# Substitutions in an antibody Fv modelled against LigA

The target was the LigA protein from Actinomycetes, possibly a single domain of it.

Target sequence: MWHASMEVNMAVRFRLGSYTPVEGDPLGRSSVGFFPRMTEEEAWKAGRGCWKMSAEKLPRVRFALVVAEGAVRAVAEVTDFTAHGDRVALEGSLLGAGHPMYDAYIGQPDPVDNGSMNPVGYVALPEEQQFLMRACACGCGATSERDFLPGHETRAIMDRVREHFDGNPLKFVQWIDNTLASAAIVSGRQPS

Starting Fv, with VH and VL each numbered sequentially: VH: EVQLVQSGAEVKKPGESLKISCKGSGYRFDYRLIGWVRQMPGKGLEWMGYINPFDSETRYSEKFKVQVTISADKSISTAYLQWSSLKASDTAMYYCARNTEYYYGGGPLAVWGQGTLVTVSS VL: DIVMTQTPLSLSVTPGQPASISCRSSQSLVHDNDITSLHWYLQKPGQSPQLLIYEASNRFSGVPDRFSGSGSGTDFTLKISRVEAEDVGVYYCMQNYKLPLTFGQGTKVEIK

Computed backbone of the complex, before any changes:
Amino acid sequence: MWHASMEVNMAVRFRLGSYTPVEGDPLGRSSVGFFPRMTEEEAWKAGRGCWKMSAEKLPRVRFALVVAEGAVRAVAEVTDFTAHGDRVALEGSLLGAGHPMYDAYIGQPDPVDNGSMNPVGYVALPEEQQFLMRACACGCGATSERDFLPGHETRAIMDRVREHFDGNPLKFVQWIDNTLASAAIVSGRQPS
Amino acid sequence: EVQLVQSGAEVKKPGESLKISCKGSGYRFDYRLIGWVRQMPGKGLEWMGYINPFDSETRYSEKFKVQVTISADKSISTAYLQWSSLKASDTAMYYCARNTEYYYGGGPLAVWGQGTLVTVSS
Amino acid sequence: DIVMTQTPLSLSVTPGQPASISCRSSQSLVHDNDITSLHWYLQKPGQSPQLLIYEASNRFSGVPDRFSGSGSGTDFTLKISRVEAEDVGVYYCMQNYKLPLTFGQGTKVEIK
């Protein structure tokens, strides 16, 4: 198996403090922090924001763990974030039983055990590796964290030009223009 | 306006008990940790411990853990520092201070009380 | 416990001249999210400490821009570009990277 060398990718861990009522919370919550028997959804809502986070690491974060009282209380896949002043809140979907990240970490000790008071920590987790690689869309067979390895976007386009248009980009551009004009006439922009 | 107002100066003898107070106003008292800081005459600042007034969770510096008791009554927005038996070496200025972060334990101590001078002499 | 060491312990400055105070920690104060848990306070004569700089380099609300903080890891500096009479007092660095919170010994700044 060949694939591009992958830089360290990090899950983010948020540690909840004690239950605290709040007013004017950016996410509209009435409280933050841990309480006994809190659900995984409640833990995620309490823990997904708002935090100061590393701008350099944030785009590479795919999974988040919420920890309270030393144990992982929620595991989520991160899909986006929103800015709230100099802090962020993560958007994501809770994971459940059967997901490798959930099964490995739910209920387990905090994987970031460095003695720091900082509730935000980053950790490389081996189980996430299977979710960070995908086949390069150019068809070369290599793997990438993105749709393409760097520069393979152009390669993919030019391979199609070579294969189907005698290596002539003008023919390709003309075909695109004709196809779009024909699709617009036939479809009237869309069905139904 | 956010304020911490402390009880007045105290003159005590060794062996006496003492409870000094710190009243918070201008914010929700149970939303922030209250810390206590000692300053001995002519000396620097020493963190003694904190309390979360919401649930009374306390943390102490090991140096002070058995020497003082930190408590709070959130119904009157007041934190306390208490000695059961004062020593002459307890002579100092005592400050209460509030952190800035409600998500982030141990944020910087941003709002300080005016201090309470405790003098213990025979 | 994290030991905070300030130098100098005393500084006498002509008004309008710059001043610089160093603080060294016994371990790094930089968190994984790039926050540095190092803060600077001024205690003016007869007053409570007041926060000047938080997280190594951020001026607290109302602090004049002649105050600046810098540094990373274990070595930190507070600078006053032009010392004024109202800047007299004792300056402390403090860490809240982990419990117990600890202060430097203080640097007394005087006007000569």

All structures and binding changes were computed, not measured, and reflect how a predictive model rated each variant's interface.

## VH p.Phe54Met and VL p.Asn33Trp

VH Phe54 in CDR-H2 rested against LigA Tyr19 and Pro21. VL Asn33 in CDR-L1 lay among LigA Lys52, Met53 and Val120, hydrogen-bonding to Asn118 and the Lys52 backbone. Against the starting design, the variant was predicted to be far worse and was discarded. It could not be placed reliably on LigA, so its contacts were unknown. Tryptophan may have been too bulky for the asparagine's site.

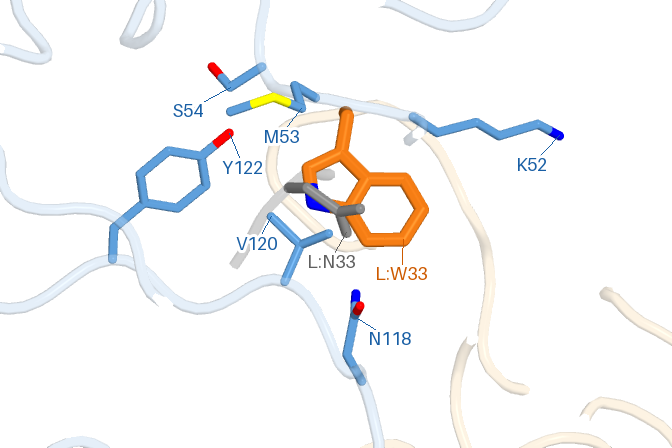
VL p.Asn33Trp, with the old side chain gray, the new one orange, and LigA residues including Lys52, Met53 and Asn118 blue. In every panel, a dashed line is a polar contact in that particular model; the text goes by what most predictions agree on, which may be fewer bonds.

## VH p.Tyr31His and p.Glu101Asn

VH Tyr31 in CDR-H1 touched LigA Pro21, and VH Glu101 in CDR-H3 formed a salt bridge with LigA Arg87. When both substitutions were introduced, predicted binding weakened, so the starting design remained the current lead. VH His31 contacted LigA Pro21 and Val22 and hydrogen-bonded to the Pro21 backbone, whereas VH Asn101 had no stable partner. Losing the charge pair was the likelier cause.

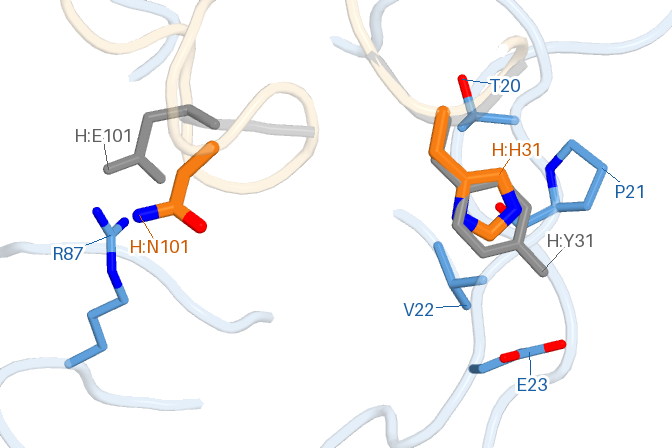
VH p.Tyr31His and p.Glu101Asn with LigA Pro21, Val22 and Arg87.

## VH p.Asp55Ser and p.Gly105Asn

VH Asp55 in CDR-H2 hydrogen-bonded to LigA Ser18, while VH Gly105 in CDR-H3 made no lasting contact. With these substitutions, the complex was expected to form more readily, and the variant became the current lead. VH Ser55 only grazed LigA Ser18, VH Asn105 brushed LigA Gly17 and Met117, and VL His31 lost its hydrogen bond to LigA Asn118. These contacts did not explain the gain.

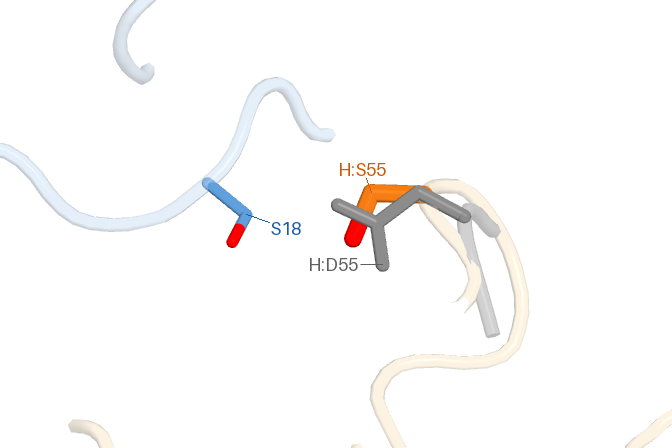
VH p.Asp55Ser with LigA Ser18.

## VH p.Gly106Phe and VL p.Asn33Asp

VH Gly106 in CDR-H3 skimmed LigA Met117, and VL Asn33 engaged LigA Lys52, Met53, Asn118 and Val120. Relative to the current lead, the variant was computed to be about equivalent and was not retained. VH Phe106 covered LigA Met117, Asn118 and Pro119. VL Asp33 stayed against LigA Met53 and hydrogen-bonded to Ser54 and Tyr122, while VL Asp34 lost its bond to that serine. Gains and losses may have cancelled.

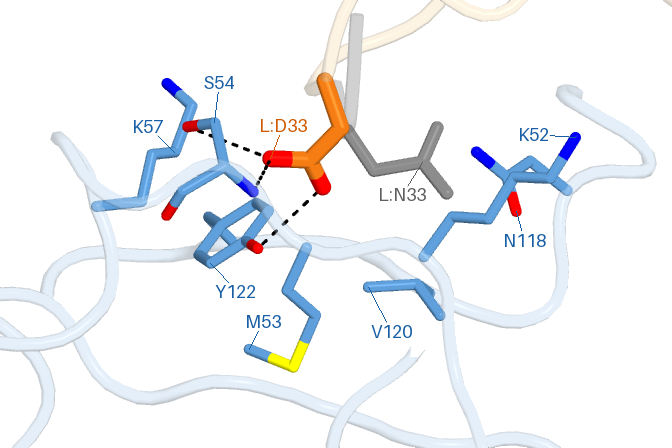
VL p.Asn33Asp with LigA Met53, Ser54 and Tyr122.

## VL p.Asp34Gly and p.Leu101Val

VL Asp34 in CDR-L1 hydrogen-bonded to LigA Ser54, and VL Leu101 in CDR-L3 leaned on LigA Met117. Introducing the pair weakened modelled binding, and the current lead stood. Neither smaller residue held a steady contact, and VL Asn33 lost touch with LigA Val120. The losses together may have been responsible, but neither substitution could be blamed alone.

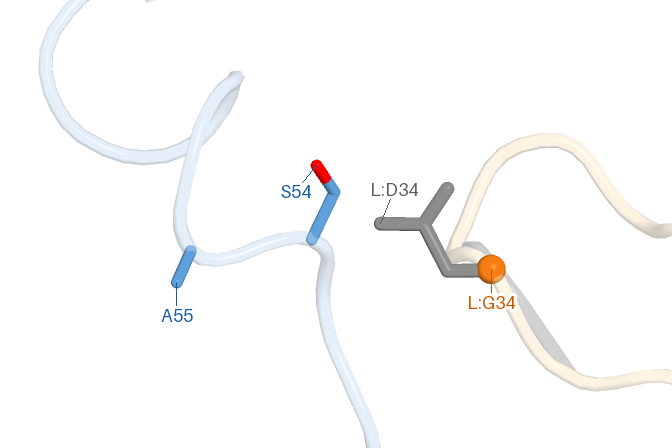
VL p.Asp34Gly with LigA Ser54 and Ala55.

## VH p.Asn52Gln and p.Tyr103Ser with VL p.Tyr97Met

VH Asn52 in CDR-H2 lightly touched LigA Ser18, Tyr19 and Thr20. VH Tyr103 in CDR-H3 hydrogen-bonded to LigA Asp25 and Arg29 and lay against Val32 and Trp51. VL Tyr97 in CDR-L3 contacted LigA Ser116 and shared a backbone hydrogen bond with Met117. So altered, the binder was predicted to form its complex less readily and was set aside.

VH Gln52 bonded to LigA Thr20, and VL Met97 kept only the backbone bond. VH Ser103 merely grazed LigA Arg87. The missing aromatic ring probably mattered, since serine could neither fill its space nor reach its polar partners.

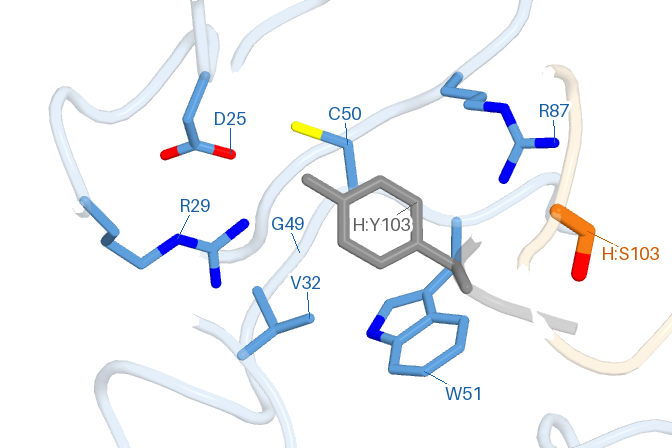
VH p.Tyr103Ser with LigA Asp25, Arg29, Val32 and Trp51.

## VH p.Tyr31Met and p.Glu57His

In the current lead, VH Tyr31 lay along LigA Pro21, Val22 and Glu23, and VH Glu57 in CDR-H2 hydrogen-bonded to LigA Ser18. The prediction placed this variant about level with the lead, which was kept. VH Met31 covered the same stretch, suggesting that a ring was unnecessary there. VH His57 touched LigA Ser18 without the hydrogen bond, and VH Tyr103 gained contact with LigA Cys50.

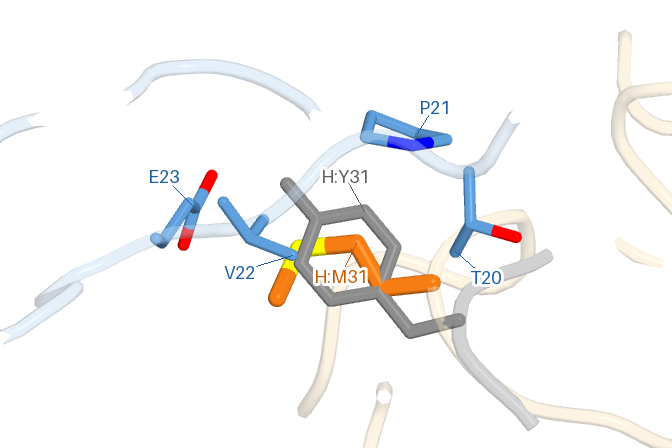
VH p.Tyr31Met with LigA Pro21, Val22 and Glu23.

## VH p.Leu33Ala and p.Tyr102Pro

VH Leu33 in CDR-H1 had no consistent target contact, and VH Tyr102 in CDR-H3 rested on LigA Val22. When both were replaced, predicted binding improved, giving a new current lead.

VH Ala33 remained unengaged, and VH Pro102 only brushed LigA Thr20, Val22, Val32 and Arg87. Elsewhere, VH Ser55 bonded to LigA Ser18 and VH Tyr103 reached LigA Cys50, although VL Leu101 left LigA Met117 and VL Asp34 came near the similarly charged LigA Glu56. The benefit was perhaps indirect, arising from a stiffer CDR-H3 or altered packing between loops.

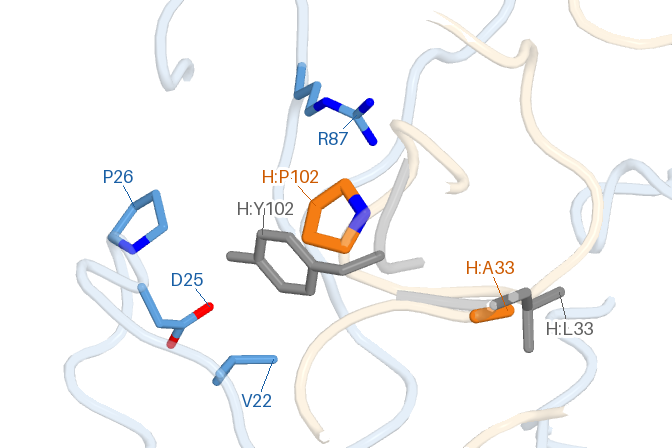
VH p.Tyr102Pro and p.Leu33Ala with LigA Val22, Asp25, Pro26 and Arg87.

## VH p.Asn52Asp and p.Tyr104His

VH Asn52 now hydrogen-bonded to LigA Ser18 and Thr20, and VH Tyr104 in CDR-H3 lay against LigA Pro119. After these substitutions, the complex was expected to form far less readily, and neither was kept. VH Asp52 retained only the bond to LigA Ser18, while VH His104 still met LigA Pro119. VH Tyr31 exchanged LigA Val22 and Glu23 for Thr20, and VH Phe54 lost LigA Pro21. The added charge, the smaller ring or both may have unsettled VH along this target loop.

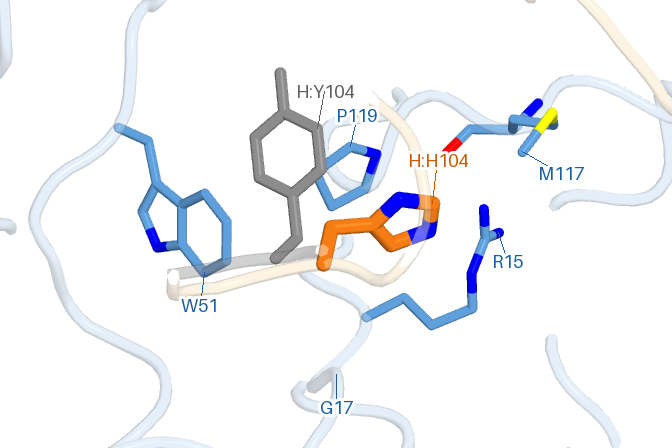
VH p.Tyr104His with LigA Gly17, Trp51, Met117 and Pro119.

## VH p.Tyr31Leu with VL p.His31Asn and p.Asp34Gly

VH Tyr31 spanned LigA Pro21 to Glu23. VL His31 in CDR-L1 hydrogen-bonded to LigA Ser116 and touched Asn118, while VL Asp34 bonded to LigA Ser54 near Glu56. Compared with the current lead, the variant was predicted to be better and replaced it.

VH Leu31 preserved the tyrosine's contacts, VL Asn31 grazed LigA Asn118, and VL Gly34 had no stable partner. VH Arg28 gained contact with LigA Pro21, as did VL Asp32 with LigA Gly121. Relief of repulsion from LigA Glu56 may have helped. That charge pairing was not seen in the lead when VL p.Asp34Gly was first tried, which could explain the contrast, although the accompanying substitutions also differed.

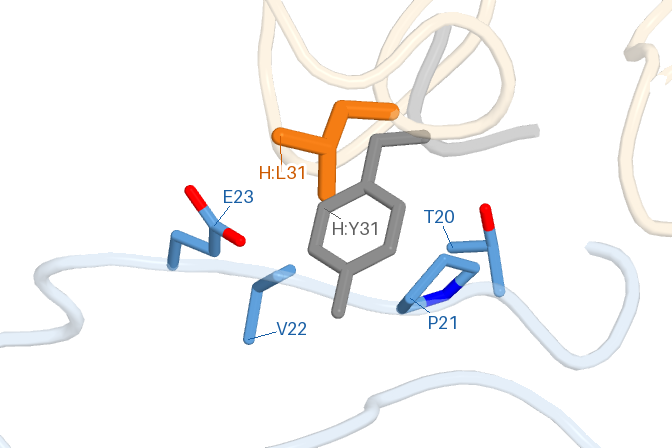
VH p.Tyr31Leu with LigA Pro21, Val22 and Glu23.

## VH p.Pro102Leu and VL p.Asp32Gly

VH Pro102 skimmed LigA Val22 and Arg87. VL Asp32 in CDR-L1 lay against LigA Gly121 and Tyr122, hydrogen-bonding to Asn114, the Tyr122 backbone and, through its own backbone, Lys57. Introducing these substitutions weakened computed binding, so the current lead was retained. VH Leu102 scarcely reached LigA Val22, and VL Gly32 kept only the backbone bond to LigA Lys57. Losing the aspartate's network was a plausible cause, though removing proline's constraint could have contributed.

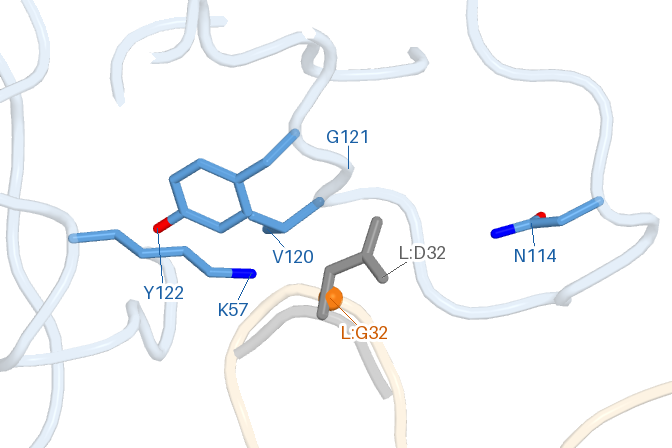
VL p.Asp32Gly with LigA Lys57, Asn114, Gly121 and Tyr122.

## VH p.Gly106Asp and VL p.Asn31Asp

VH Gly106 and VL Asn31 made glancing contact with LigA Met117 and Asn118, respectively. With aspartate at both positions, the complex was predicted to form about as readily, and the current lead stayed. VH Asp106 settled against LigA Met117, and VL Asp31 hydrogen-bonded to LigA Asn118. These gains were possibly offset as VL Asp32 lost LigA Gly121 and VL Asn33 ceased resting on LigA Lys52.

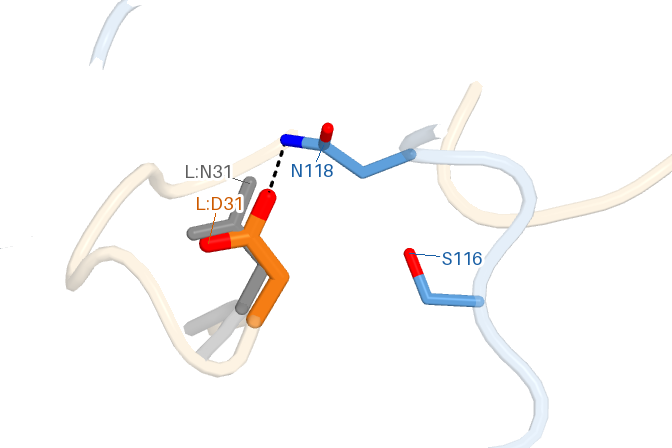
VL p.Asn31Asp with LigA Ser116 and Asn118.

## VH p.Tyr103Trp and VL p.Tyr97Asn

VH Tyr103 nestled among LigA Val22, Val32, Cys50 and Trp51 and hydrogen-bonded to Asp25. VL Tyr97 still engaged LigA Ser116 and Met117. Against the current lead, the variant was modelled as far worse and was dropped. VH Trp103 retained only LigA Val32, VL Asn97 kept only its backbone bond, and packing by CDR-H1 and CDR-L1 diminished. Tryptophan probably fitted poorly and lacked the hydroxyl suited to LigA Asp25, although the VL substitution may have shared responsibility.

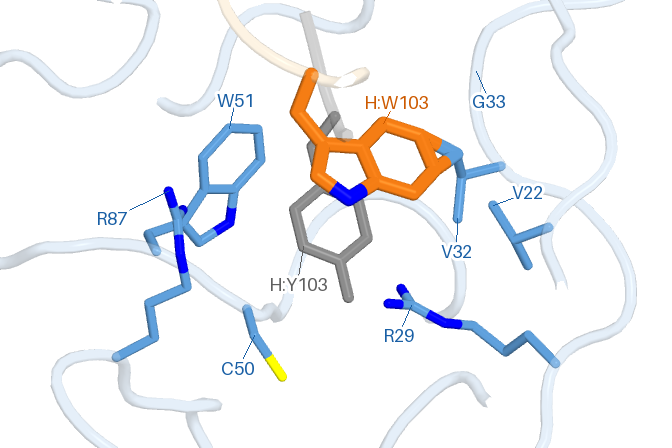
VH p.Tyr103Trp with LigA Val22, Val32, Cys50 and Trp51.

## VH p.Ser55Asn, p.Tyr104Met and p.Asn105Tyr

VH Ser55 hydrogen-bonded to LigA Ser18, VH Tyr104 rested on LigA Pro119, and VH Asn105 brushed LigA Ser18 and Met117. When the substitutions entered the current lead, predicted binding weakened greatly, and none was carried forward. VH Asn55 preserved the hydrogen bond, but VH Met104 only grazed LigA Thr20 and VH Tyr105 found no steady partner. VH Leu31 also lost LigA Val22 and Glu23. Similar losses had accompanied VH p.Tyr104His, suggesting that this tyrosine helped position the VH loops.

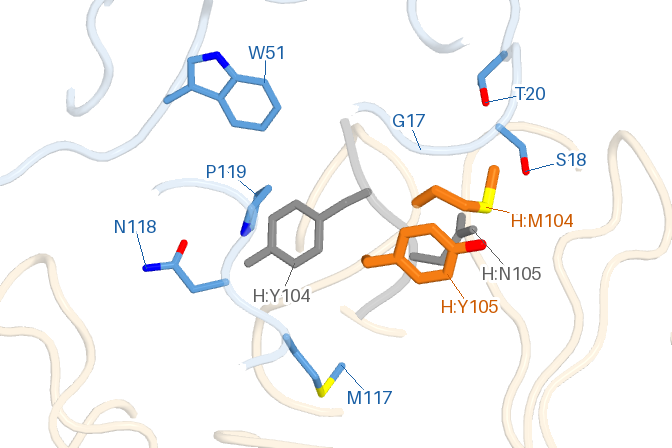
VH p.Tyr104Met and p.Asn105Tyr with LigA Ser18, Thr20, Met117 and Pro119.

## The final design and the preferences of LigA

The best design carried VH p.Tyr31Leu, p.Leu33Ala, p.Asp55Ser, p.Tyr102Pro and p.Gly105Asn, with VL p.His31Asn and p.Asp34Gly. It was predicted to bind far better than the starting Fv, and its interface was modelled with confidence.

Final sequence: VH: EVQLVQSGAEVKKPGESLKISCKGSGYRFDLRAIGWVRQMPGKGLEWMGYINPFSSETRYSEKFKVQVTISADKSISTAYLQWSSLKASDTAMYYCARNTEPYYNGGPLAVWGQGTLVTVSS VL: DIVMTQTPLSLSVTPGQPASISCRSSQSLVNDNGITSLHWYLQKPGQSPQLLIYEASNRFSGVPDRFSGSGSGTDFTLKISRVEAEDVGVYYCMQNYKLPLTFGQGTKVEIK

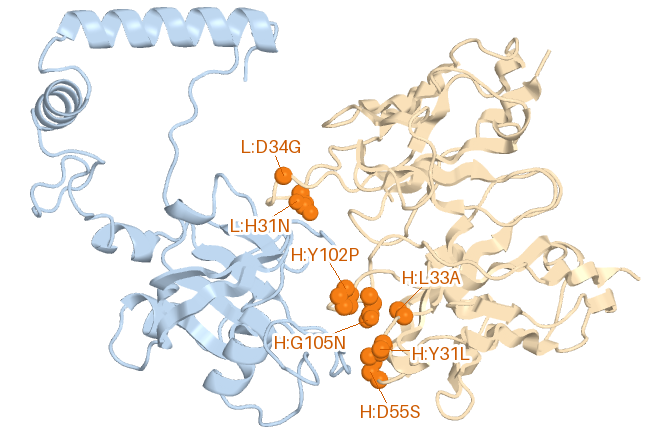
The final complex, with LigA pale blue, the Fv pale orange and side chains differing from the start as orange spheres.

Because substitutions were always combined, preferences at single positions remained inferences. The predictions favored a CDR-H3 with acidic VH Glu101 facing LigA Arg87, VH Tyr103 offering both ring packing and a hydrogen bond to LigA Asp25, and VH Tyr104 against LigA Pro119. Along LigA Ser18 to Glu23, they favored neutral polar side chains at VH Asn52 and Ser55 beside hydrophobic ones at VH Leu31 and Phe54. VH Pro102 and Ala33 were favored together despite little direct contact.

In VL, the favored design kept compact polar Asp32 and Asn33 against LigA Tyr122 and its surroundings, VL Glu55 paired with LigA Lys52, and VL Tyr97 along LigA Ser116 and Met117. The predictions argued against replacing VH Tyr103 or Tyr104, neutralizing VH Glu101, truncating VL Asp32, enlarging VL Asn33 and, more tentatively, placing an acid near LigA Glu56.